# A minibinder for ribosomal protein uL24c

The target was the large ribosomal subunit protein uL24c from *Pyropia yezoensis*.

Target sequence: MKGPSKTTKNNTKIKLKKGDLVQVISGSDKTKTGEIIAIIYKTNKVIVKGINLKVKHKKPQQEGETGEIIKFEAPIHTSNVMLFSEQNNIASRSSVIINDKGQKIRKLKKTGELIK

Starting binder: DKEIERYAKKLLRKYRKKVRKLMKEKGKSLSEDEFYDYMYKYYMEILKEFKRKYPNLSKEILKKWKEFLRINLQIIMHLLREQ

Computed backbone of the complex, before any changes:
């Protein structure tokens, strides 16, 4: 069986942007929400503040010590998150529409909210 | 503020080289724990150099730049791991 050829480009339809509020829809962080702080287009992943945390430091040896605990948000695949409407308290997929001025605007399918 | 950003980016470029070398030497044989151990190590090294350069920043300003360095190092490491 021949392996598939590599995709010729990263033509991704990532509709998420830095700053978007998203809800995790699968995995151990399911239902948690957070703001997108970075997008990794090559692998279709996002880094969401406070989500998928890896905690690193030397093993705790003294309690009460001012923390040298460092938390790293591991990326999660965009398929595991959805845009979240704070106004309606619901996660929703989006579509891209073009307004009267020719600008691309995202519309939440469940609420009809427009977001840039 | 732009001078500090320029220096922070310089540090990140230095560590991009280190990460590239790490991935070339160990590649995808790193376990998840090892990968984040290196991320922690490099982050602490970056912070040490940054604080040495700017020892008198207020807590508020230092916190901003710590966050900047932390996030961008994560991006660098994940990006180069996937190459």
């Amino acid at each position: 069986m021949k392996g598939p050829s590599k995709t010729t480009k990263n033509n991704t339809k990532i509709k998420l942007k830095k700053g978007d509020l998203v809800q995790v829809i699968s995995g151990s962080d399911k239902t948690k929400t957070g703001e997108i702080i970075a997008i990794i287009y090559k692998t279709n992943k996002v880094i969401v503040k406070g989500i998928n945390l890896k905690v690193k430091h030397k093993k705790p040896q003294q309690e009460g010590e001012t923390g040298e605990i460092i938390k790293f948000e591991a990326p999660i695949h965009t398929s595991n998150v959805m845009l979240f409407s704070e106004q309606n308290n619901i996660a929703s997929r989006s579509s891209v529409i073009i307004n009267d001025k020719g600008q691309k605007i995202r519309k939440l399918k469940k609420t009809g909210e427009l977001i840039k | 503020d732009k001078e500090i950003e320029r220096y922070a980016k310089k540090l990140l470029r230095k560590y991009r080289k280190k990460v590239r070398k790490l991935m070339k030497e160990k590649g995808k044989s790193l376990s998840e724990d090892e990968f984040y151990d290196y991320m922690y190590k490099y982050y602490m090294e970056i912070l040490k150099e940054f604080k040495r350069k700017y020892p008198n920043l207020s807590k508020e300003i230092l916190k901003k730049w710590k966050e900047f360095l932390r996030i961008n190092l994560q991006i660098i490491m994940h990006l180069l791991r996937e190459q």

All structures and outcomes described here were predicted computationally, and none was checked by experiment.

## The surface around target Phe72 and Lys56

The first mutant, Y36L/R70E, scored far below the starting design. On binder helix 2, Tyr36 had rested against target Lys54, Lys56 and Phe72. On helix 3, Arg70 had touched the same Phe72, hydrogen-bonded to the backbone of target Lys71 and formed a salt bridge with Glu73. The mutant could not be placed reliably, perhaps because it lost an aromatic ring and set a negative charge opposite Glu73.

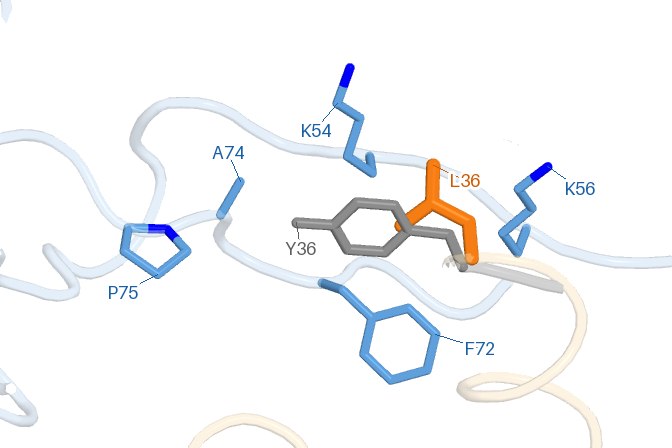
Y36L laid onto the earlier pose near target Lys54, Lys56 and Phe72, with the old side chain gray, the new one orange and target residues blue. Here and below, any dashes link polar atoms that lie close in one sampled model; only those that persist from model to model count as bonds in the text.

E32D/Y40L ranked higher than the start and became the best design so far. Binder position 32 had no lasting contact in either form. Leu40 kept the tyrosine's contacts with target Lys56 and Ile70 but gave up His57 and Phe72, while binder Glu82 gained a hydrogen bond to target Thr43. A smaller hydrophobic side chain may have fitted better, although the replacements were not tested separately.

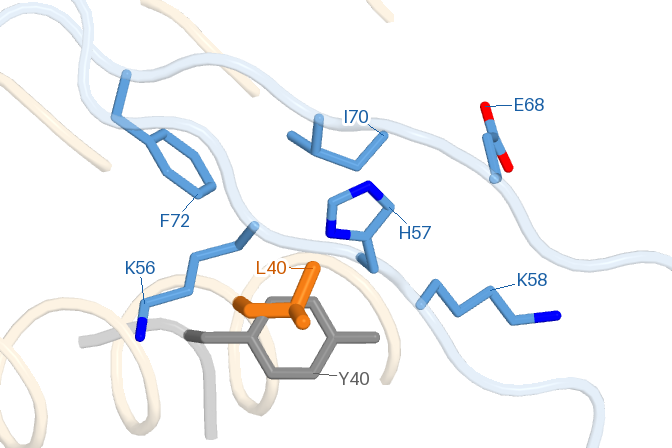
Y40L among target Lys56, His57, Ile70 and Phe72.

Added to this design, D37Y was predicted to be harmful. Binder Asp37 had formed a salt bridge with target Lys56, whereas the uncharged tyrosine found no steady partner, suggesting that the charge pair mattered.

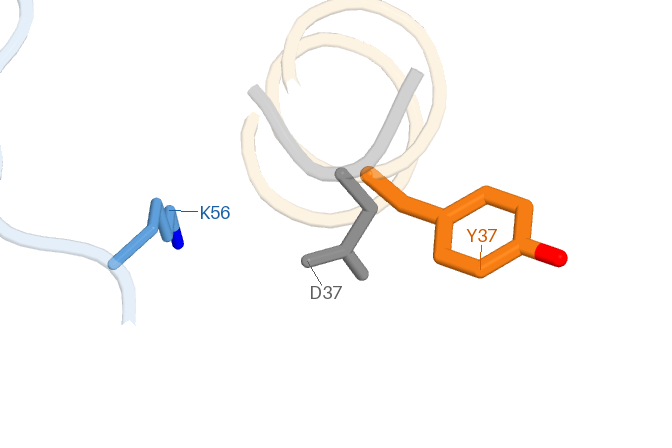
D37Y beside target Lys56.

L40I came out far behind in the prediction. The isoleucine still touched target Lys56 but exchanged Ile70 for Lys58 and Phe72. Since these side chains are isomers, shape was the likely cause: isoleucine branches closer to the backbone and projects differently from a helix.

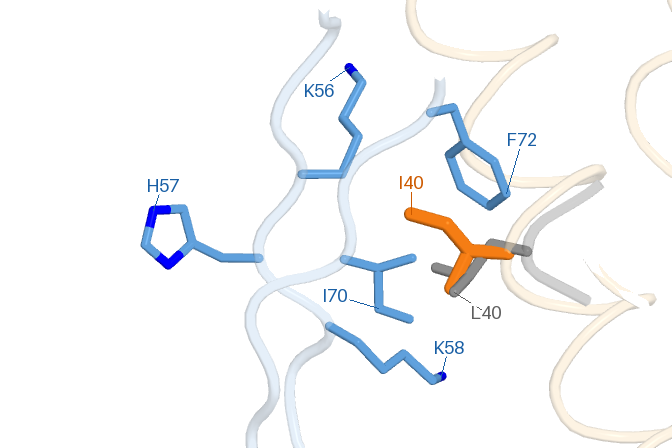
L40I with target Lys56, Lys58, Ile70 and Phe72.

Y36W ranked lower than the best design so far. Tryptophan retained the tyrosine's partners and also reached target Ala74. Among other shifts, however, binder Glu82 lost its hydrogen bond to target Thr43 and its salt bridge with Lys45. The larger ring may have altered how the whole binder sat.

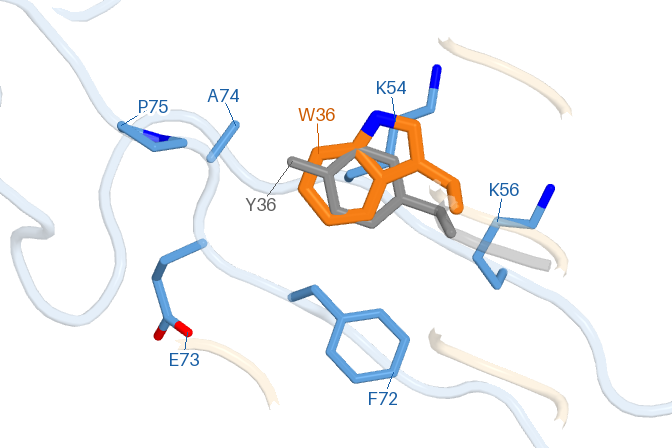
Y36W against target Lys54, Lys56, Phe72 and Ala74.

M39I also scored below the best design so far. Both side chains lay against target Phe72 from helix 2, so the contacts did not explain the difference. Flexible methionine may have adapted better to the ring.

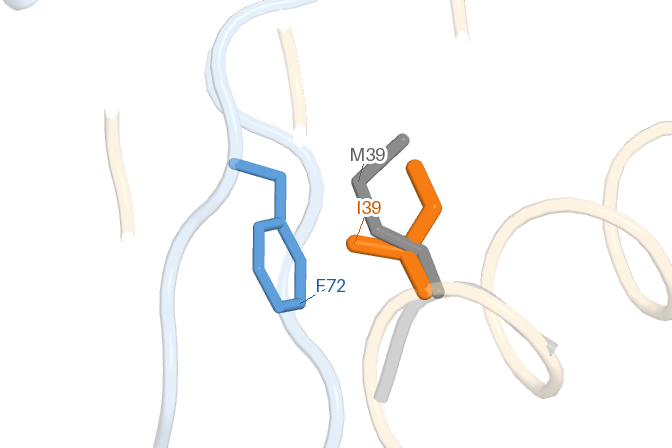
M39I next to target Phe72.

The mutant L40Y/M44D was predicted to be very damaging. Binder Tyr40 touched target Lys56, Lys58 and Ile70, while Asp44 traded methionine's packing against Lys58 and Ile70 for a salt bridge with Lys58. Binder Glu82 again lost its polar links to target Thr43 and Lys45. The new charge pair apparently could not offset the other changes.

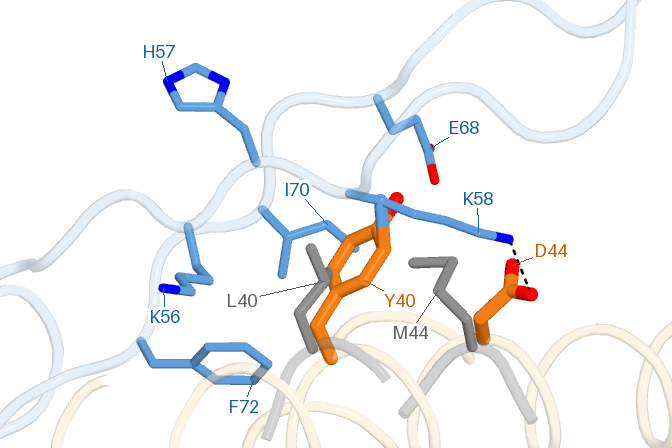
L40Y/M44D near target Lys56, Lys58 and Ile70.

## Target Ile70 and the edges of the interface

Y43F/L79K came out ahead in the prediction, and both replacements were carried forward. Binder Phe43 kept the contact with target Ile70 without the hydroxyl, and Lys79 on helix 3, like the leucine before it, only grazed the target around Ile39 and Ile40. A salt bridge appeared between binder Lys66 and target Glu68. It may have contributed, but neither replacement could be credited alone.

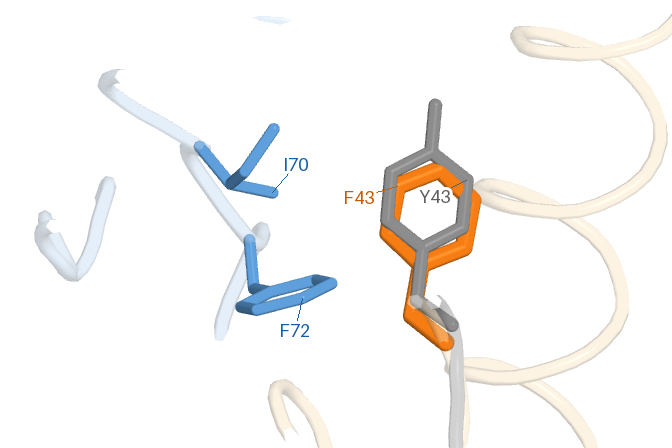
Y43F beside target Ile70 and Phe72.

D33R was predicted to be harmless, but brought no gain and was not kept. On helix 2, Asp33 had held target Lys56 through a salt bridge and a backbone hydrogen bond, whereas arginine hardly reached it. Those bonds were perhaps dispensable, or were offset by a new backbone hydrogen bond between binder Gln83 and target Lys42.

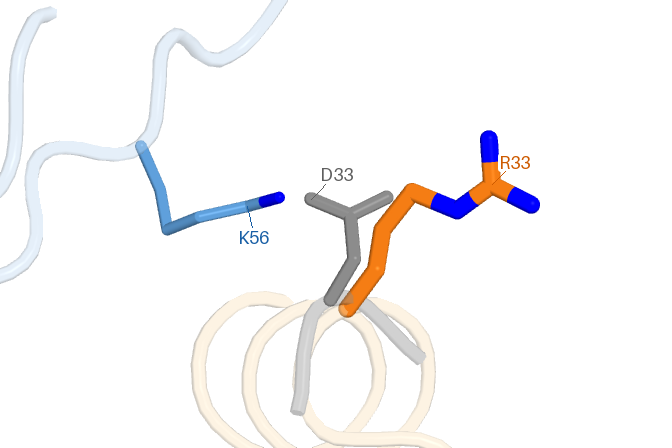
D33R near target Lys56.

## Helix 3 along target Ala38 and Glu73

F43A/I75E ranked far lower than the best design so far. Alanine lost the ring's contact with target Ile70, and binder Leu40 came away from target Lys56. Binder Glu75 stayed against target Ala38 and added a salt bridge with Lys18, which seemed poor compensation for removing hydrophobic side chains from both helices.

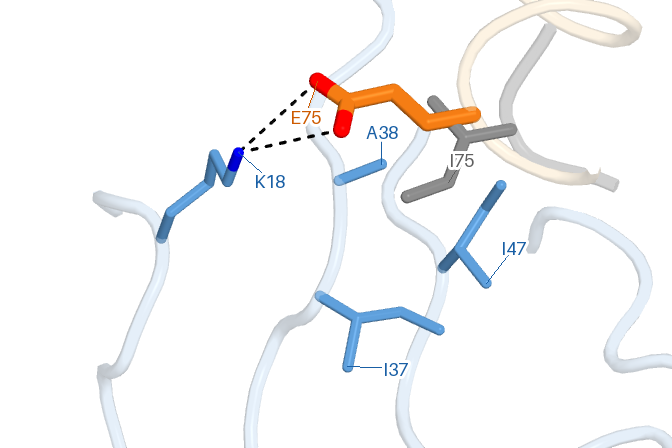
I75E with target Lys18, Ile37 and Ala38.

M44A/I75F was predicted to be strongly harmful. Binder Ala44 still touched target Lys58, and Phe75 still touched target Ala38. Farther along helix 3, His78 lost its hydrogen bond to the backbone of target Glu73, and Glu82 its packing against target Lys45. Redistributing bulk may have disturbed the fit even though the immediate partners stayed the same.

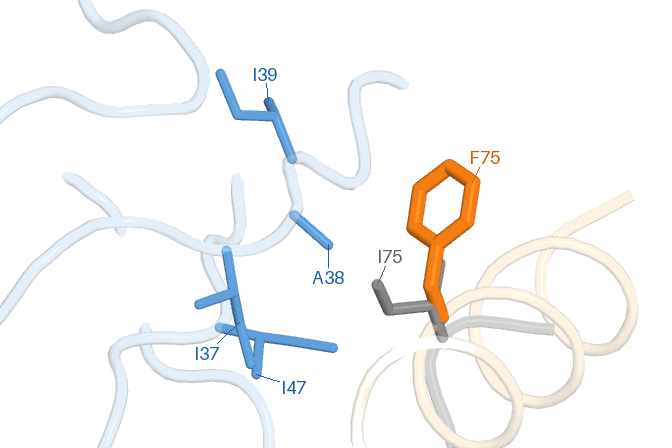
I75F among target Ile37, Ala38 and Ile47.

The single replacement R70D scored far below the best design so far. No dependable bound arrangement emerged without the arginine, which had engaged target Lys71, Phe72 and Glu73. A short, acidic side chain could presumably neither span that strand nor pair with Glu73, consistent with the result for Y36L/R70E.

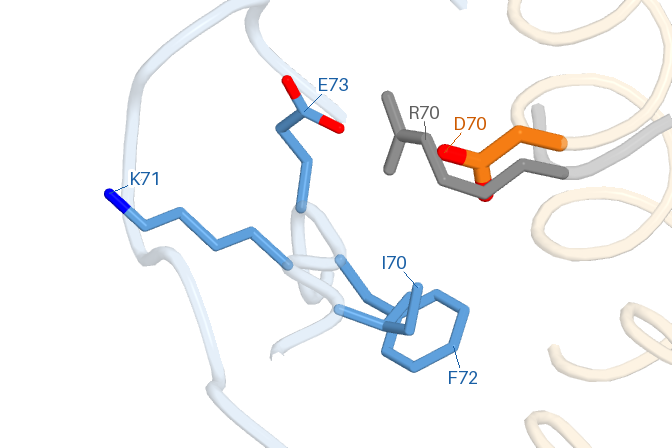
R70D with target Lys71, Phe72 and Glu73.

In the prediction, E67Y/Q74Y came out far behind. Binder Tyr67 only brushed target Lys49, with which glutamate had formed a salt bridge. Binder Tyr74 gained contact with target Ile47 and the backbone of Ala74, but His78 lost its bond to the target backbone and Leu40 left target Lys56. The missing charge, crowding by the ring at 74, or both could have been responsible.

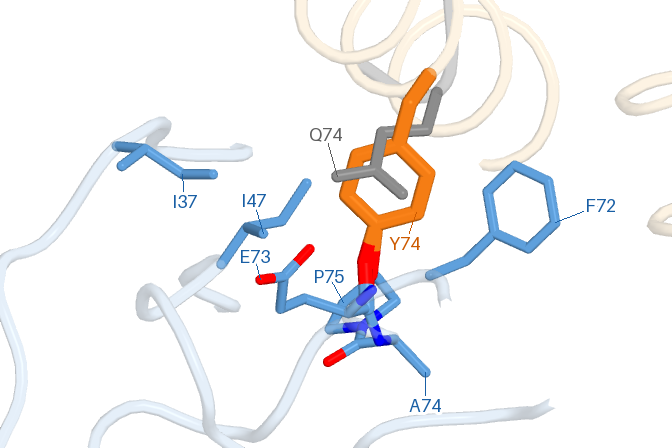
Q74Y near target Ile47, Phe72, Glu73 and Ala74.

## Around target Lys58, Lys49 and Lys56

D32E/L40Y, which restored the starting residues at both positions, ranked lower. Binder residue 32 remained without a steady partner. Tyr40 added contacts with target His57, Lys58 and Phe72, including a hydrogen bond to the Lys58 backbone, while binder Met44 lost its hold on Lys58. The ring may have gained its contacts at a neighbor's expense.

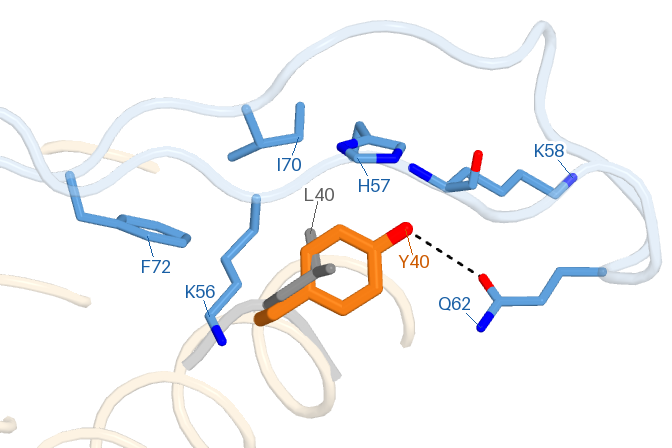
L40Y among target Lys56, His57, Lys58, Ile70 and Phe72.

E67D was predicted to be damaging. The charge on helix 3 was unchanged, yet the salt bridge with target Lys49 disappeared. Aspartate, one methylene shorter than glutamate, probably could not reach.

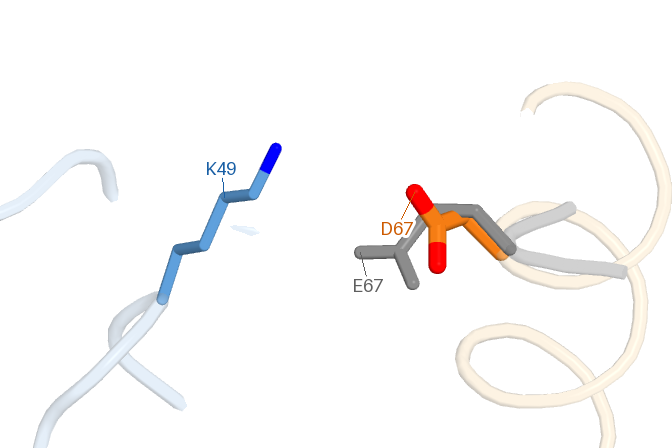
E67D opposite target Lys49.

D33E/M39S scored far below the best design so far. Binder Glu33 lost aspartate's bonds to target Lys56, and Glu82 lost its salt bridge with target Lys45. Ser39 still met target Phe72, but with a small, polar side chain. Since D33R had been tolerated, M39S was the likelier cause, though it was not tested alone.

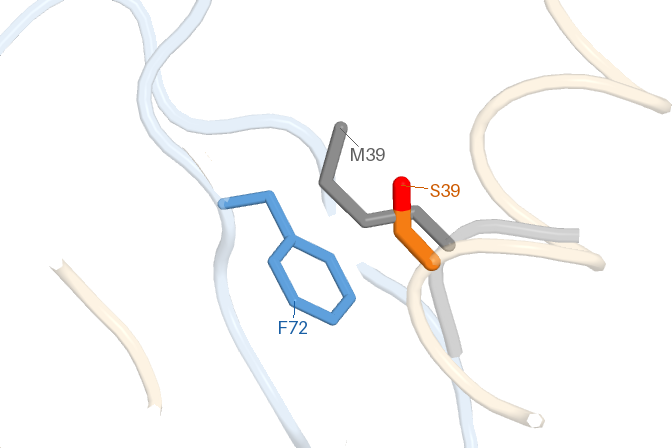
M39S beside target Phe72.

## The target surface from Ile47 to Glu73

I75Y/H78K ranked far lower than the best design so far. Binder Ile75 had covered target Ala38, while His78 had lain against target Ile47 and Pro75 and bonded to the Glu73 backbone. The mutant's position on the target was uncertain. A bulky tyrosine and a flexible, charged lysine may have suited this largely nonpolar patch poorly.

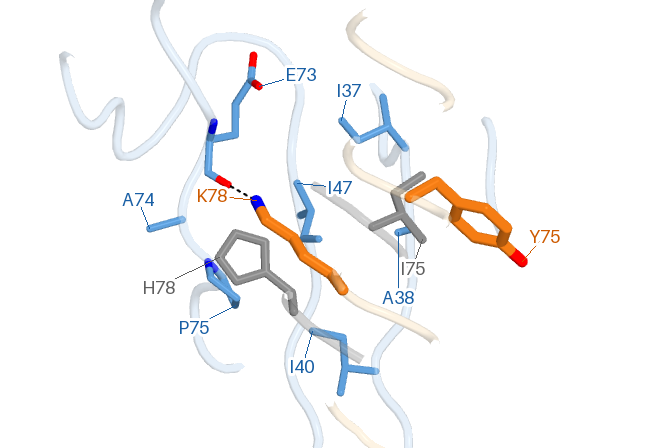
I75Y/H78K with target Ala38, Ile47, Glu73 and Pro75.

Q74V was predicted to be advantageous and was kept. Valine gave up glutamine's hydrogen bonds to target Glu73, but stayed against Phe72 and Glu73 and added Ile47. Elsewhere, binder Leu40, Ile71 and Ile75 gained contacts with target Phe72, Lys49 and Ile37, respectively. A compact nonpolar residue seemed to let both helices settle more closely.

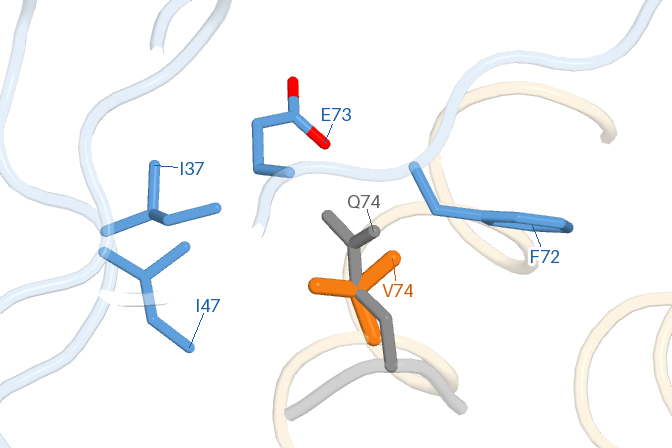
Q74V against target Ile47, Phe72 and Glu73.

E67Q/R70F came out far behind this new design in the prediction. Binder Gln67 scarcely reached target Lys49, and Phe70 kept the contact with target Phe72 but lost arginine's bonds to Lys71 and Glu73. The salt bridge from binder Lys66 to target Glu68 also vanished, as did the packing of binder Phe43. Aromatic contact apparently could not stand in for the charge pairs.

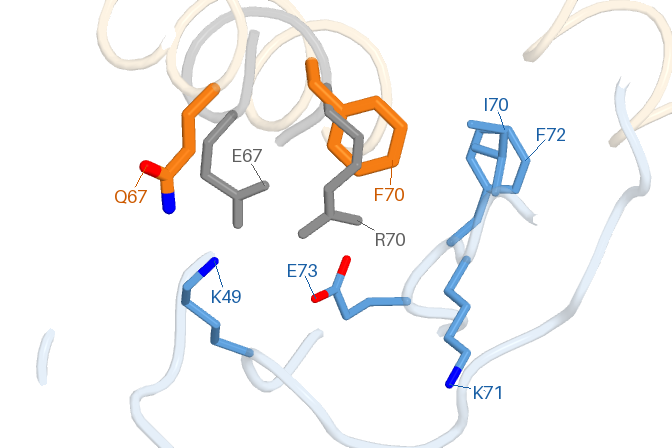
E67Q/R70F near target Lys49, Lys71, Phe72 and Glu73.

## The interface as a whole

The best design overall carried E32D/Y40L/Y43F/Q74V/L79K. It scored far above the start, and its interface was predicted with confidence.

Final binder: DKEIERYAKKLLRKYRKKVRKLMKEKGKSLSDDEFYDYMLKYFMEILKEFKRKYPNLSKEILKKWKEFLRINLVIIMHKLREQ

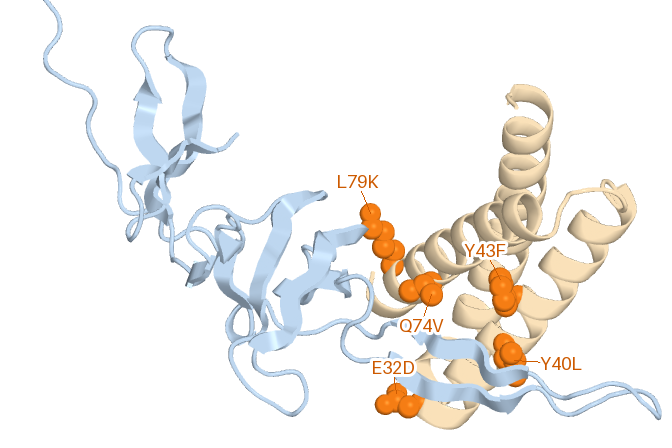
The final complex, with the target pale blue, the binder pale orange and side chains that differ from the start as orange spheres.

On binder helix 2, the predictions favored a hydrophobic face over target Ile70, Phe72 and the neighboring lysines: tyrosine at 36, methionine at 39 and 44, leucine at 40 and phenylalanine at 43. On helix 3, they favored compact Val74 and Ile75 against target Ile47, Ile37 and Ala38, with His78 beside target Pro75. The evidence for positions 43, 44, 75 and 78 came only from paired replacements.

Around this core, the favored designs paired binder Arg70 with target Glu73, Glu67 with target Lys49 and Asp37 with target Lys56, whereas position 33 tolerated a charge reversal. The predictions argued against replacing Arg70, shortening Glu67, putting small or acidic residues on the hydrophobic face, and introducing larger rings merely to add contacts.